Mutating an antibody Fv against a bacterial protein-tyrosine-phosphatase

The starting design was an antibody Fv that sat across the N-terminus of a bacterial protein-tyrosine-phosphatase, reaching the neighbouring loops and the end of the C-terminal helix.

Target: MIQVLFVCLGNICRSPMAEGIFQALLQAQKLHTVMSCDSAGTANYHPGMAPDHRTLKVLKSRGIHTAHRARQVLHSDFQTFDFMVAMDDSNHQHLQRMFQSANNPLSQIVRMIDFISPADNPQAHREIPDPYYGDLNDFEEVFALLSPGCQALLTHIQNPR

Starting design: VH: EVQLQQSGAEIVRSGASVKLSCAASGFTITDYFMHWVKQRPEQGLEWIGWIEPESGDTAYAPKFQGKATMTADTSSNTAYLQLSRLTSEDTAVYFCNGRPPRPPPELIRYWGQGTTLTVSS VL: DVLMTQTPLSLPVSLGDQASISCRSSQSVNNLILKRNLEWYLQKPGQSPKLLIYKVSLRASGVPDRFSGSGSGTDFTLKISRVEAEDLGVYYCFQLGPDGFTFGGGTKLEIK

Predicted structure:
Amino acid sequence: MIQVLFVCLGNICRSPMAEGIFQALLQAQKLHTVMSCDSAGTANYHPGMAPDHRTLKVLKSRGIHTAHRARQVLHSDFQTFDFMVAMDDSNHQHLQRMFQSANNPLSQIVRMIDFISPADNPQAHREIPDPYYGDLNDFEEVFALLSPGCQALLTHIQNPR
Amino acid sequence: EVQLQQSGAEIVRSGASVKLSCAASGFTITDYFMHWVKQRPEQGLEWIGWIEPESGDTAYAPKFQGKATMTADTSSNTAYLQLSRLTSEDTAVYFCNGRPPRPPPELIRYWGQGTTLTVSS
Amino acid sequence: DVLMTQTPLSLPVSLGDQASISCRSSQSVNNLILKRNLEWYLQKPGQSPKLLIYKVSLRASGVPDRFSGSGSGTDFTLKISRVEAEDLGVYYCFQLGPDGFTFGGGTKLEIK
């Protein structure tokens, strides 16, 4: 099974949204028997908490439901997940440091923004913005980035370069 | 204690149908993919398909499309394989296999003991 | 339709020998699902298959370290560094692809 871990800071906003989107793509294409995904945070701010209610609202409006509970990235995740997908540069740097100390890591660390074409990123974001201090529109903007990003990641896994 | 208990041996006439069962104990089949595998006498293993009991979704190998029908009863925690229009080619041992959908990858894949089906003329 | 070609069909060995079993996929190998979703099973007479290796090279719980898996492109290999009597039986590779799952034809590991 190919396993994908979406990673942000707190694991309540961006990474659970990406997980929900990706899981829905897998189920729609009947790939959920050969791939799975999860999400985690670089920090341990919200252990055991459900995703932010605005993340849940955005996902629910597309028929996506999740039972995810926030957790921190573990060193053992580097032996489990084939891909670790960072939402921003801080997440990416944190994962790279953990990779250096992980025992026999198999994970490839990538950035979500690198899977989003210029056409789907008209504001030229350099990373997935953190919507935590924003409103529902900020969460909708994150969804608009993550949706094509998750599709491009899934396409990449099936035809890597 | 985790177990997949399959139904007993079957002898069925050519042209008929049969329904084989795979009852789970020690785990809930709605948390798993349930697979079916065929093995003809002194031959290799063939994958038939999978069912996701929670959603009812299925996928079949092309060879078994129209031959096999997989169902699940979540209230009895049991997966079923129905085989139609039986021929001598359907004489085989049939295994069920439970596979977890999510990490961790060290989870044991559960196998039933197999059911022997004999198709008589 | 994916074909998994497994060689040899029969592998006679003496106890303590090294054994090597090959499996080749007929499908294009650009797909990471196909490249990484490869398992190895051992089936002893009258028994269900037992998982040995998953994700090409990872040993299942309780599998001795004399078993190792590797793969490159369409080609996958199971090696046994020192064959023991409990290792005798039929070995199968199993590829889990987006379009379906496929067993190899099997390799019988038996005493010379």

Every structure here is a model, and every verdict on binding rests on a predicted score for the interface, with nothing measured. Residues are numbered sequentially along each chain, not by an antibody scheme.

Heavy-chain Phe33, Trp50, Glu52 and Thr58 met the target's Lys30–Thr33 loop. In CDR-H3, Arg102 formed a salt bridge with target Glu19, and Pro103 lay against Gln3 and Thr80. Light-chain Leu32 rested on target Phe83, Ile157 and Pro160, with a backbone-to-backbone hydrogen bond to Ile157, and Ile33 lay on the hydrophobic residues nearby. Light-chain Arg36 and Lys55 both paired with target Asp82.

The first round made heavy-chain Pro101→Lys, where the proline only grazed target Met1 and Ser36. It scored above the starting design and became the running best. The lysine made no more contact, but heavy-chain Pro104 settled onto target Thr80 and Arg102 lost its salt bridge. Removing a rigid proline may have let the loop reseat.

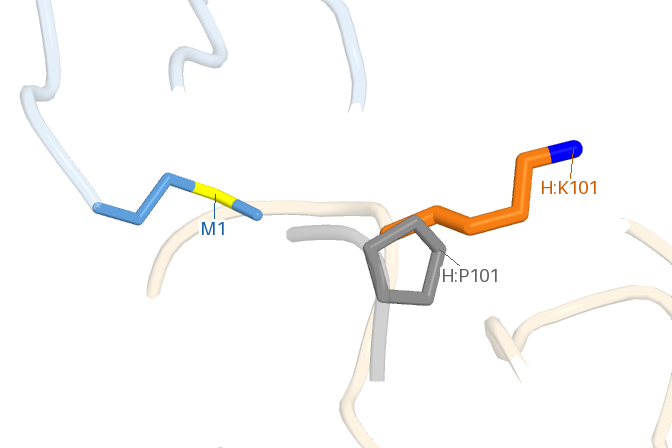
Heavy-chain Pro101→Lys beside target Met1, with the old side chain gray, the new one orange and target residues blue. In every panel, a dashed line is a polar contact in that particular model; some don't hold up in repeat predictions, and the text doesn't count them.

Round two paired heavy-chain Trp50→Thr and Glu52→Asn. The tryptophan had lain on target Thr33, and the glutamate had hydrogen-bonded to His32. The pair scored far below the running best. Thr50 hardly reached Thr33 and Asn52 held nothing steadily, and the return of the Arg102 salt bridge did not compensate. Giving up both an aromatic face and a hydrogen bond probably loosened the hold on this loop.

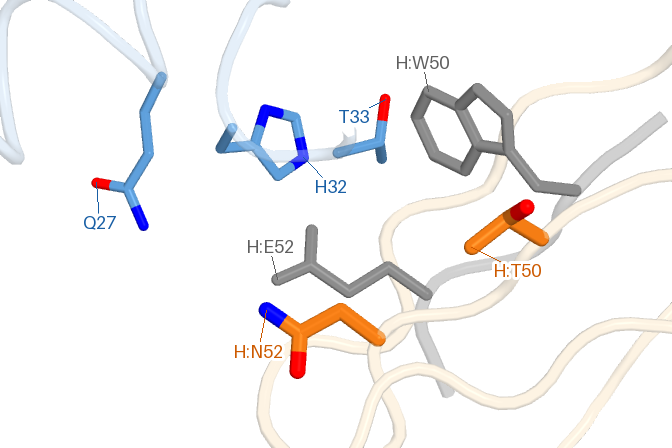
Heavy-chain Trp50→Thr and Glu52→Asn with target Gln27, His32 and Thr33.

Next came heavy-chain Asp57→Thr, at a position with no steady contact, and light-chain Phe101→Arg, replacing a ring that lay on target Thr33 and Val34. This design scored far below the running best, and the complex could not be modelled with confidence. A charge against valine is a plausible culprit, but there were no reliable contacts to check and neither mutation was tried alone.

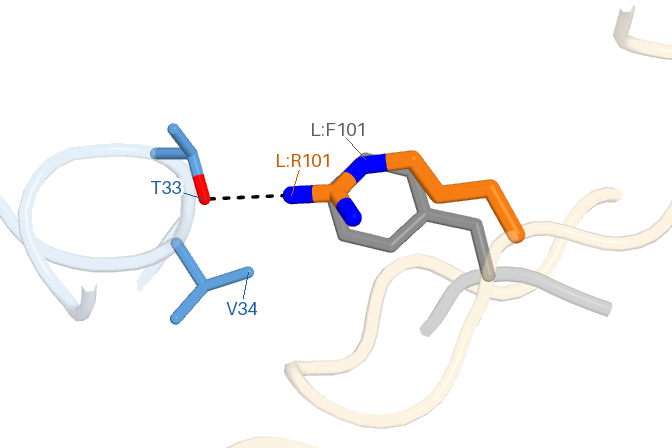
Light-chain Phe101→Arg with target Thr33 and Val34.

Round four combined heavy-chain Asp57→Arg with light-chain Gly97→Asn, where the glycine just brushed target Val34. It scored below the running best. Both new side chains made only glancing contact. Light-chain Pro98 gained packing on target Leu31 and Val34, but light-chain Asn31 left Gln158 and Leu32 lost its backbone bond to Ile157, suggesting an unfavorable shift away from the helix.

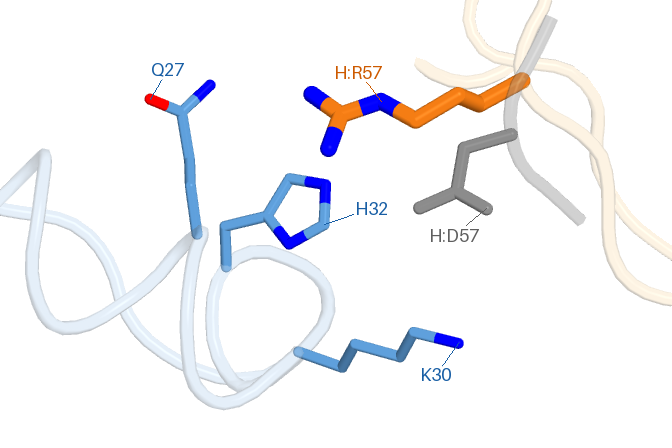
Heavy-chain Asp57→Arg with target Gln27, Lys30 and His32.

Light-chain Lys55→Arg changed a residue that paired with target Asp82 and hydrogen-bonded to Gln3 and the Thr80 backbone. The mutant scored below the running best. Arginine kept the salt bridge but traded those hydrogen bonds for one to the Met1 backbone. Charge alone was apparently not enough, and lysine's compact amine seems to fit the surrounding acceptors better.

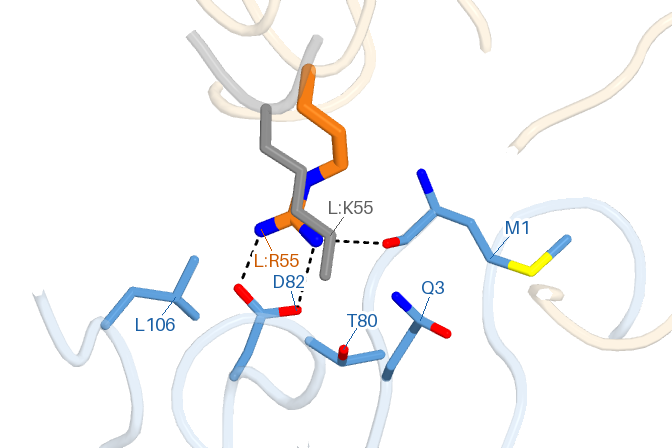
Light-chain Lys55→Arg among target Met1, Gln3, Thr80, Asp82 and Leu106.

Round six brought heavy-chain Pro100→Ala and light-chain Asn37→Gly. The proline skimmed target Met1, while the asparagine packed against it and hydrogen-bonded to the backbone of Met1, Ile2 and Val34. Together they scored above the running best, and both were carried forward. Gly37 made no steady contact and Ala100 still only skimmed Met1, but heavy-chain Pro103 gained target Ser36 and Pro105 gained Met1 and Gln3. The smaller residues may have made room for CDR-H3 around the N-terminus, though the credit cannot be divided.

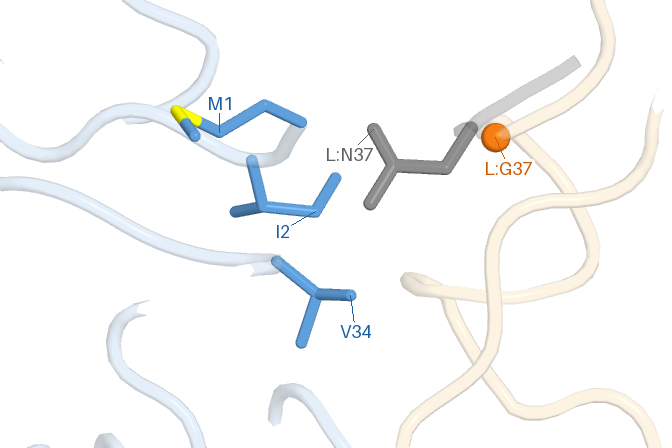
Light-chain Asn37→Gly with target Met1, Ile2 and Val34.

In round seven, heavy-chain Glu106→Asp shortened a residue at the fringe of target Gln3, and light-chain Asn31→His replaced one resting on Gln158. The result scored below the running best. Asp106 had no steady partner. His31 stayed on Gln158 and added a hydrogen bond to its backbone, but neighbouring Leu32 lost both its packing and its backbone bond with target Ile157, which may have been the greater cost.

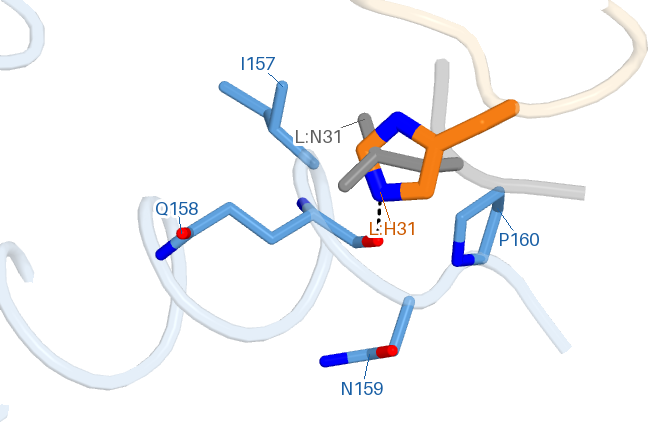
Light-chain Asn31→His with target Ile157, Gln158, Asn159 and Pro160.

Heavy-chain Pro103→Arg followed, at a proline nestled against target Gln3, Ser36 and Phe81. On its own, it scored far below the running best. The arginine kept only a faint touch on Gln3, and light-chain Leu32 again lost its backbone bond. Proline probably both fills this shallow patch and fixes the shape of the loop, and a long, charged side chain did not substitute.

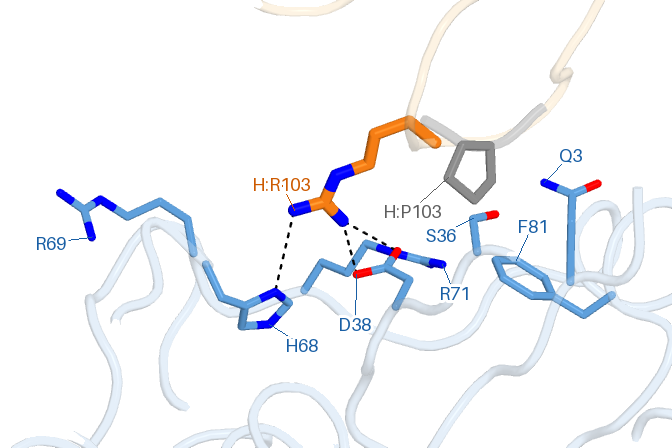
Heavy-chain Pro103→Arg with target Gln3, Ser36, Asp38, His68, Arg69, Arg71 and Phe81.

Round nine tried light-chain Asn31→Leu alone, replacing the residue on target Gln158. It scored below the running best. Leucine found no steady contact, light-chain Asn30 took over at Gln158, and the Leu32 backbone bond disappeared. CDR-L1 seems to have slipped, perhaps because asparagine helps to set its shape.

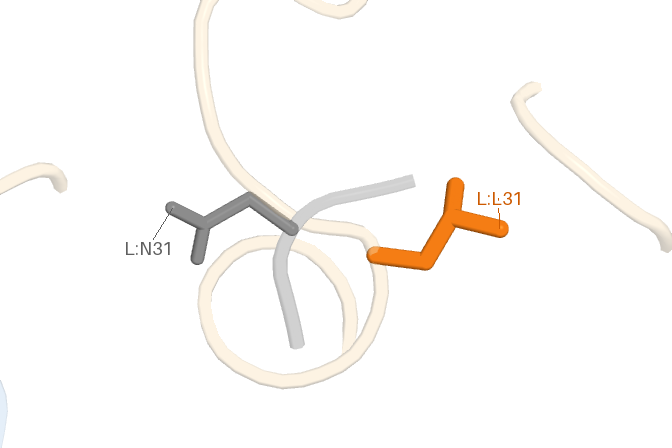
Light-chain Asn31→Leu, with the old binder laid onto the new pose and no target residue near enough to draw.

Light-chain Val29→Ile added a methyl group to a residue with no steady target contact. This too scored below the running best. Isoleucine was no more engaged, yet the Leu32 backbone bond was lost and heavy-chain Pro105 left target Met1 and Gln3. The effect was presumably indirect, through the packing that supports CDR-L1.

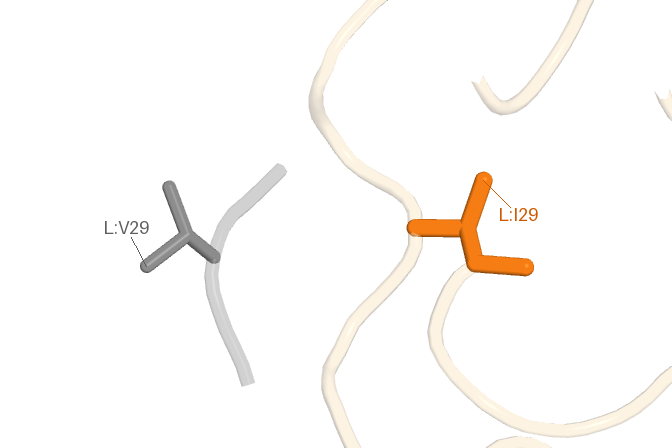
Light-chain Val29→Ile, with the old binder overlaid on the new pose and no target residue close enough to show.

Round eleven made heavy-chain Phe33→Ile, where the ring lay on target His32 and Thr33. The mutant scored above the running best and replaced it. Isoleucine kept only Thr33, while heavy-chain Glu52 gained a hydrogen bond to target Gln27. The smaller hydrophobe may have given its polar neighbour room to settle.

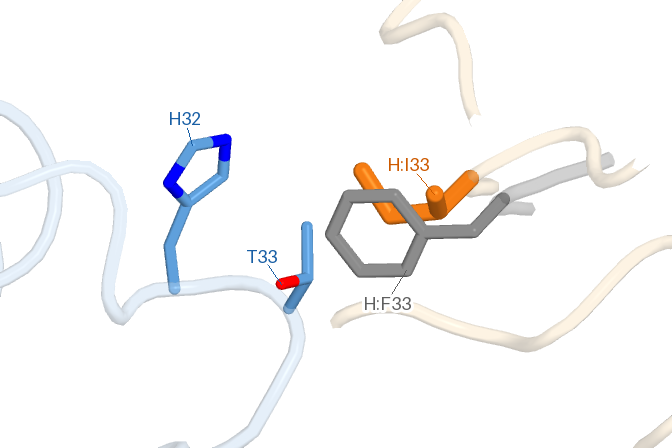
Heavy-chain Phe33→Ile with target His32 and Thr33.

Heavy-chain Glu52→His then came with light-chain Leu96→Ile. The glutamate had hydrogen-bonded to target Gln27 and His32, and the leucine had lain on Met1. The pair scored about level with the running best and was not kept. His52 packed on target His32, heavy-chain Asp57 supplied a hydrogen bond to it, and Ile96 moved to target Val34. The exchanges seem to have roughly cancelled.

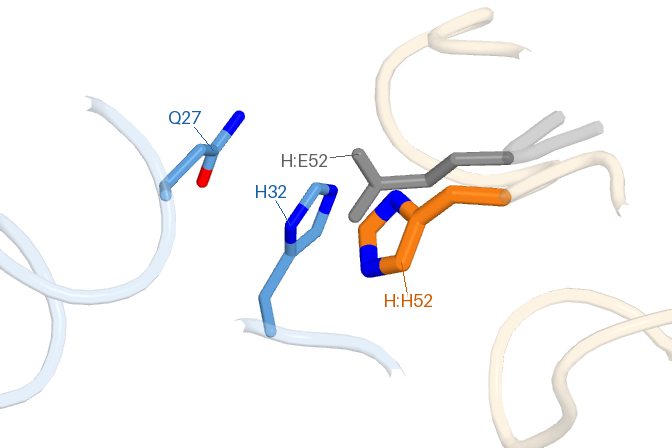
Heavy-chain Glu52→His with target Gln27 and His32.

Round thirteen joined heavy-chain Glu52→Asp, at the same partner of target Gln27 and His32, with heavy-chain Pro104→Gln, where the proline grazed Gln3 and Thr80. Scoring above the running best, both mutations were carried forward. Asp52 kept the bond to His32 alone, and Gln104 hydrogen-bonded to Gln3 through its backbone. Heavy-chain Pro103 and Leu107 also gained packing on target Gln3 and Met1, respectively. Replacing proline frees a backbone NH and relaxes the loop, which could explain the gain, although neither mutation was isolated.

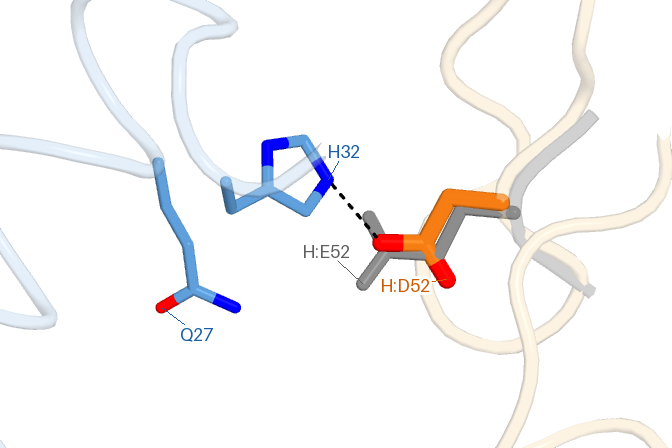
Heavy-chain Glu52→Asp with target Gln27 and His32.

Round fourteen tested heavy-chain Pro103→Val and light-chain Pro98→Tyr. The first proline sat on target Gln3, Ser36, Cys37 and Phe81, and the second lightly touched Leu31, Val34 and Gln158. The design scored far below the running best. Valine kept the same partners and tyrosine packed on Leu31 and Gln158, so the contacts do not explain the drop. Losing proline's restraint in either loop might.

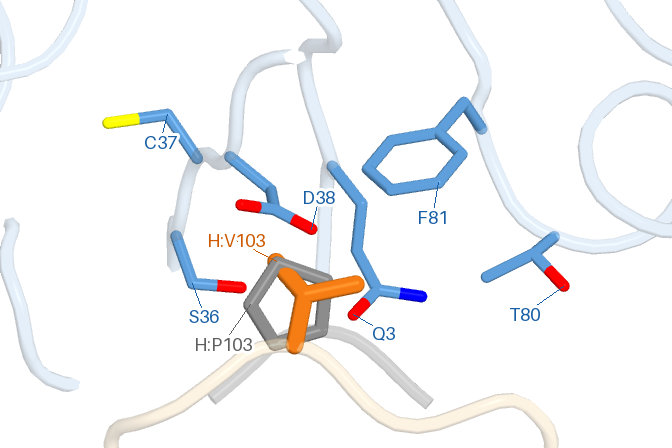
Heavy-chain Pro103→Val with target Gln3, Ser36, Cys37, Asp38, Thr80 and Phe81.

Heavy-chain Leu107→Phe enlarged a residue resting on target Met1. It scored much the same as the running best, which stayed in place. The ring made no steady contact and heavy-chain Pro103 came off target Gln3, so these contacts appear to have been dispensable here.

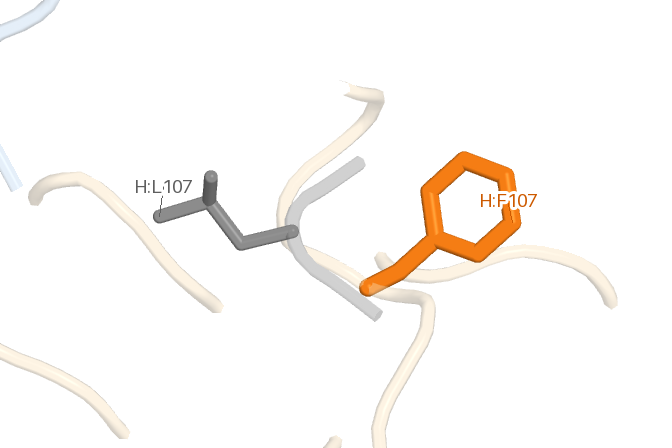
Heavy-chain Leu107→Phe, with the old binder laid onto the new pose and no target residue near enough to draw.

Round sixteen combined heavy-chain Pro103→Tyr, on the patch formed by target Gln3, Ser36, Cys37 and Phe81, with light-chain Asn31→Ser, at Gln158. The combination scored below the running best. Tyrosine kept Phe81 but otherwise shifted to Asp38, and serine scarcely reached Gln158. The backbone bonds from heavy-chain Gln104 to target Gln3 and from heavy-chain Thr58 to target Lys30 were lost as well. A poorer fit at either mutated position could have contributed.

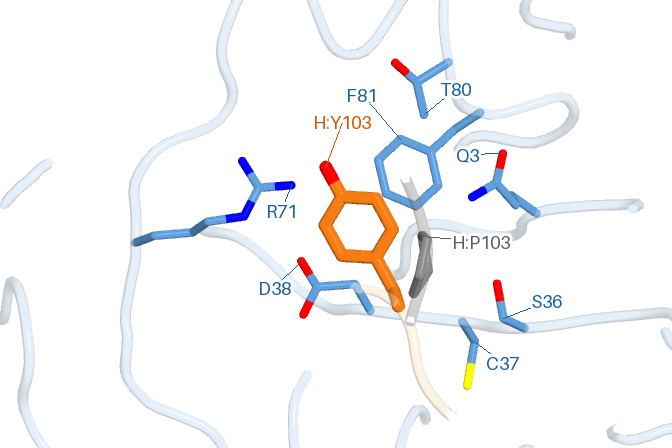
Heavy-chain Pro103→Tyr with target Gln3, Ser36, Cys37, Asp38, Arg71, Thr80 and Phe81.

The overall best was the design from round thirteen, which scored far above the start and had a confidently predicted interface. It carried heavy-chain Phe33→Ile, Glu52→Asp, Pro100→Ala, Pro101→Lys and Pro104→Gln, plus light-chain Asn37→Gly.

Final design: VH: EVQLQQSGAEIVRSGASVKLSCAASGFTITDYIMHWVKQRPEQGLEWIGWIDPESGDTAYAPKFQGKATMTADTSSNTAYLQLSRLTSEDTAVYFCNGRAKRPQPELIRYWGQGTTLTVSS VL: DVLMTQTPLSLPVSLGDQASISCRSSQSVNNLILKRGLEWYLQKPGQSPKLLIYKVSLRASGVPDRFSGSGSGTDFTLKISRVEAEDLGVYYCFQLGPDGFTFGGGTKLEIK

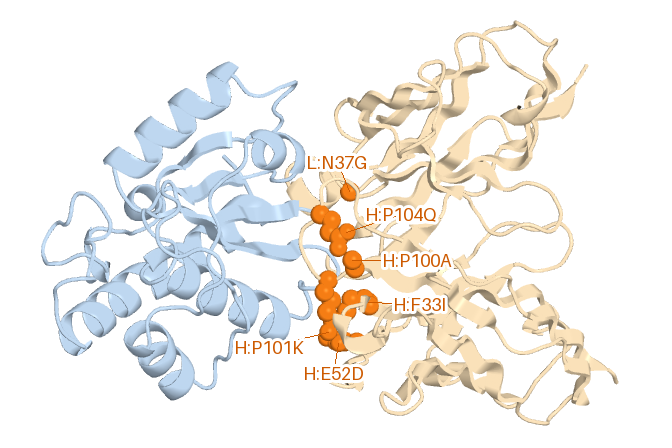
The whole final complex, with the target pale blue, the binder pale orange and the side chains that differ from the start as orange spheres.

Along the target's Lys30–Val34 loop, the predictions favor a modest hydrophobe at heavy-chain 33 and a hydrogen-bonding partner for His32, such as heavy-chain Asp52. They also lean toward keeping aromatic heavy-chain Trp50 and light-chain Phe101, though each was changed only in a pair. Over target Gln3, Ser36, Cys37 and Phe81 they favor proline at heavy-chain 103, whereas the prolines just around it could be replaced to advantage. Target Asp82 is best met by positive charge, from light-chain Arg36 and specifically lysine at light-chain 55. At the C-terminal helix, the models favor hydrophobic light-chain Leu32 and Ile33, with Asn31 and Val29 left as they are.

The changes to avoid are long or bulky side chains at heavy-chain 103 and anything that disturbs the backbone bond between light-chain Leu32 and target Ile157, whose loss repeatedly accompanied weaker predicted binding. Not every polar contact needs preserving, since designs that gave up the heavy-chain Arg102 salt bridge or the light-chain Asn37 hydrogen bonds still improved in the predictions.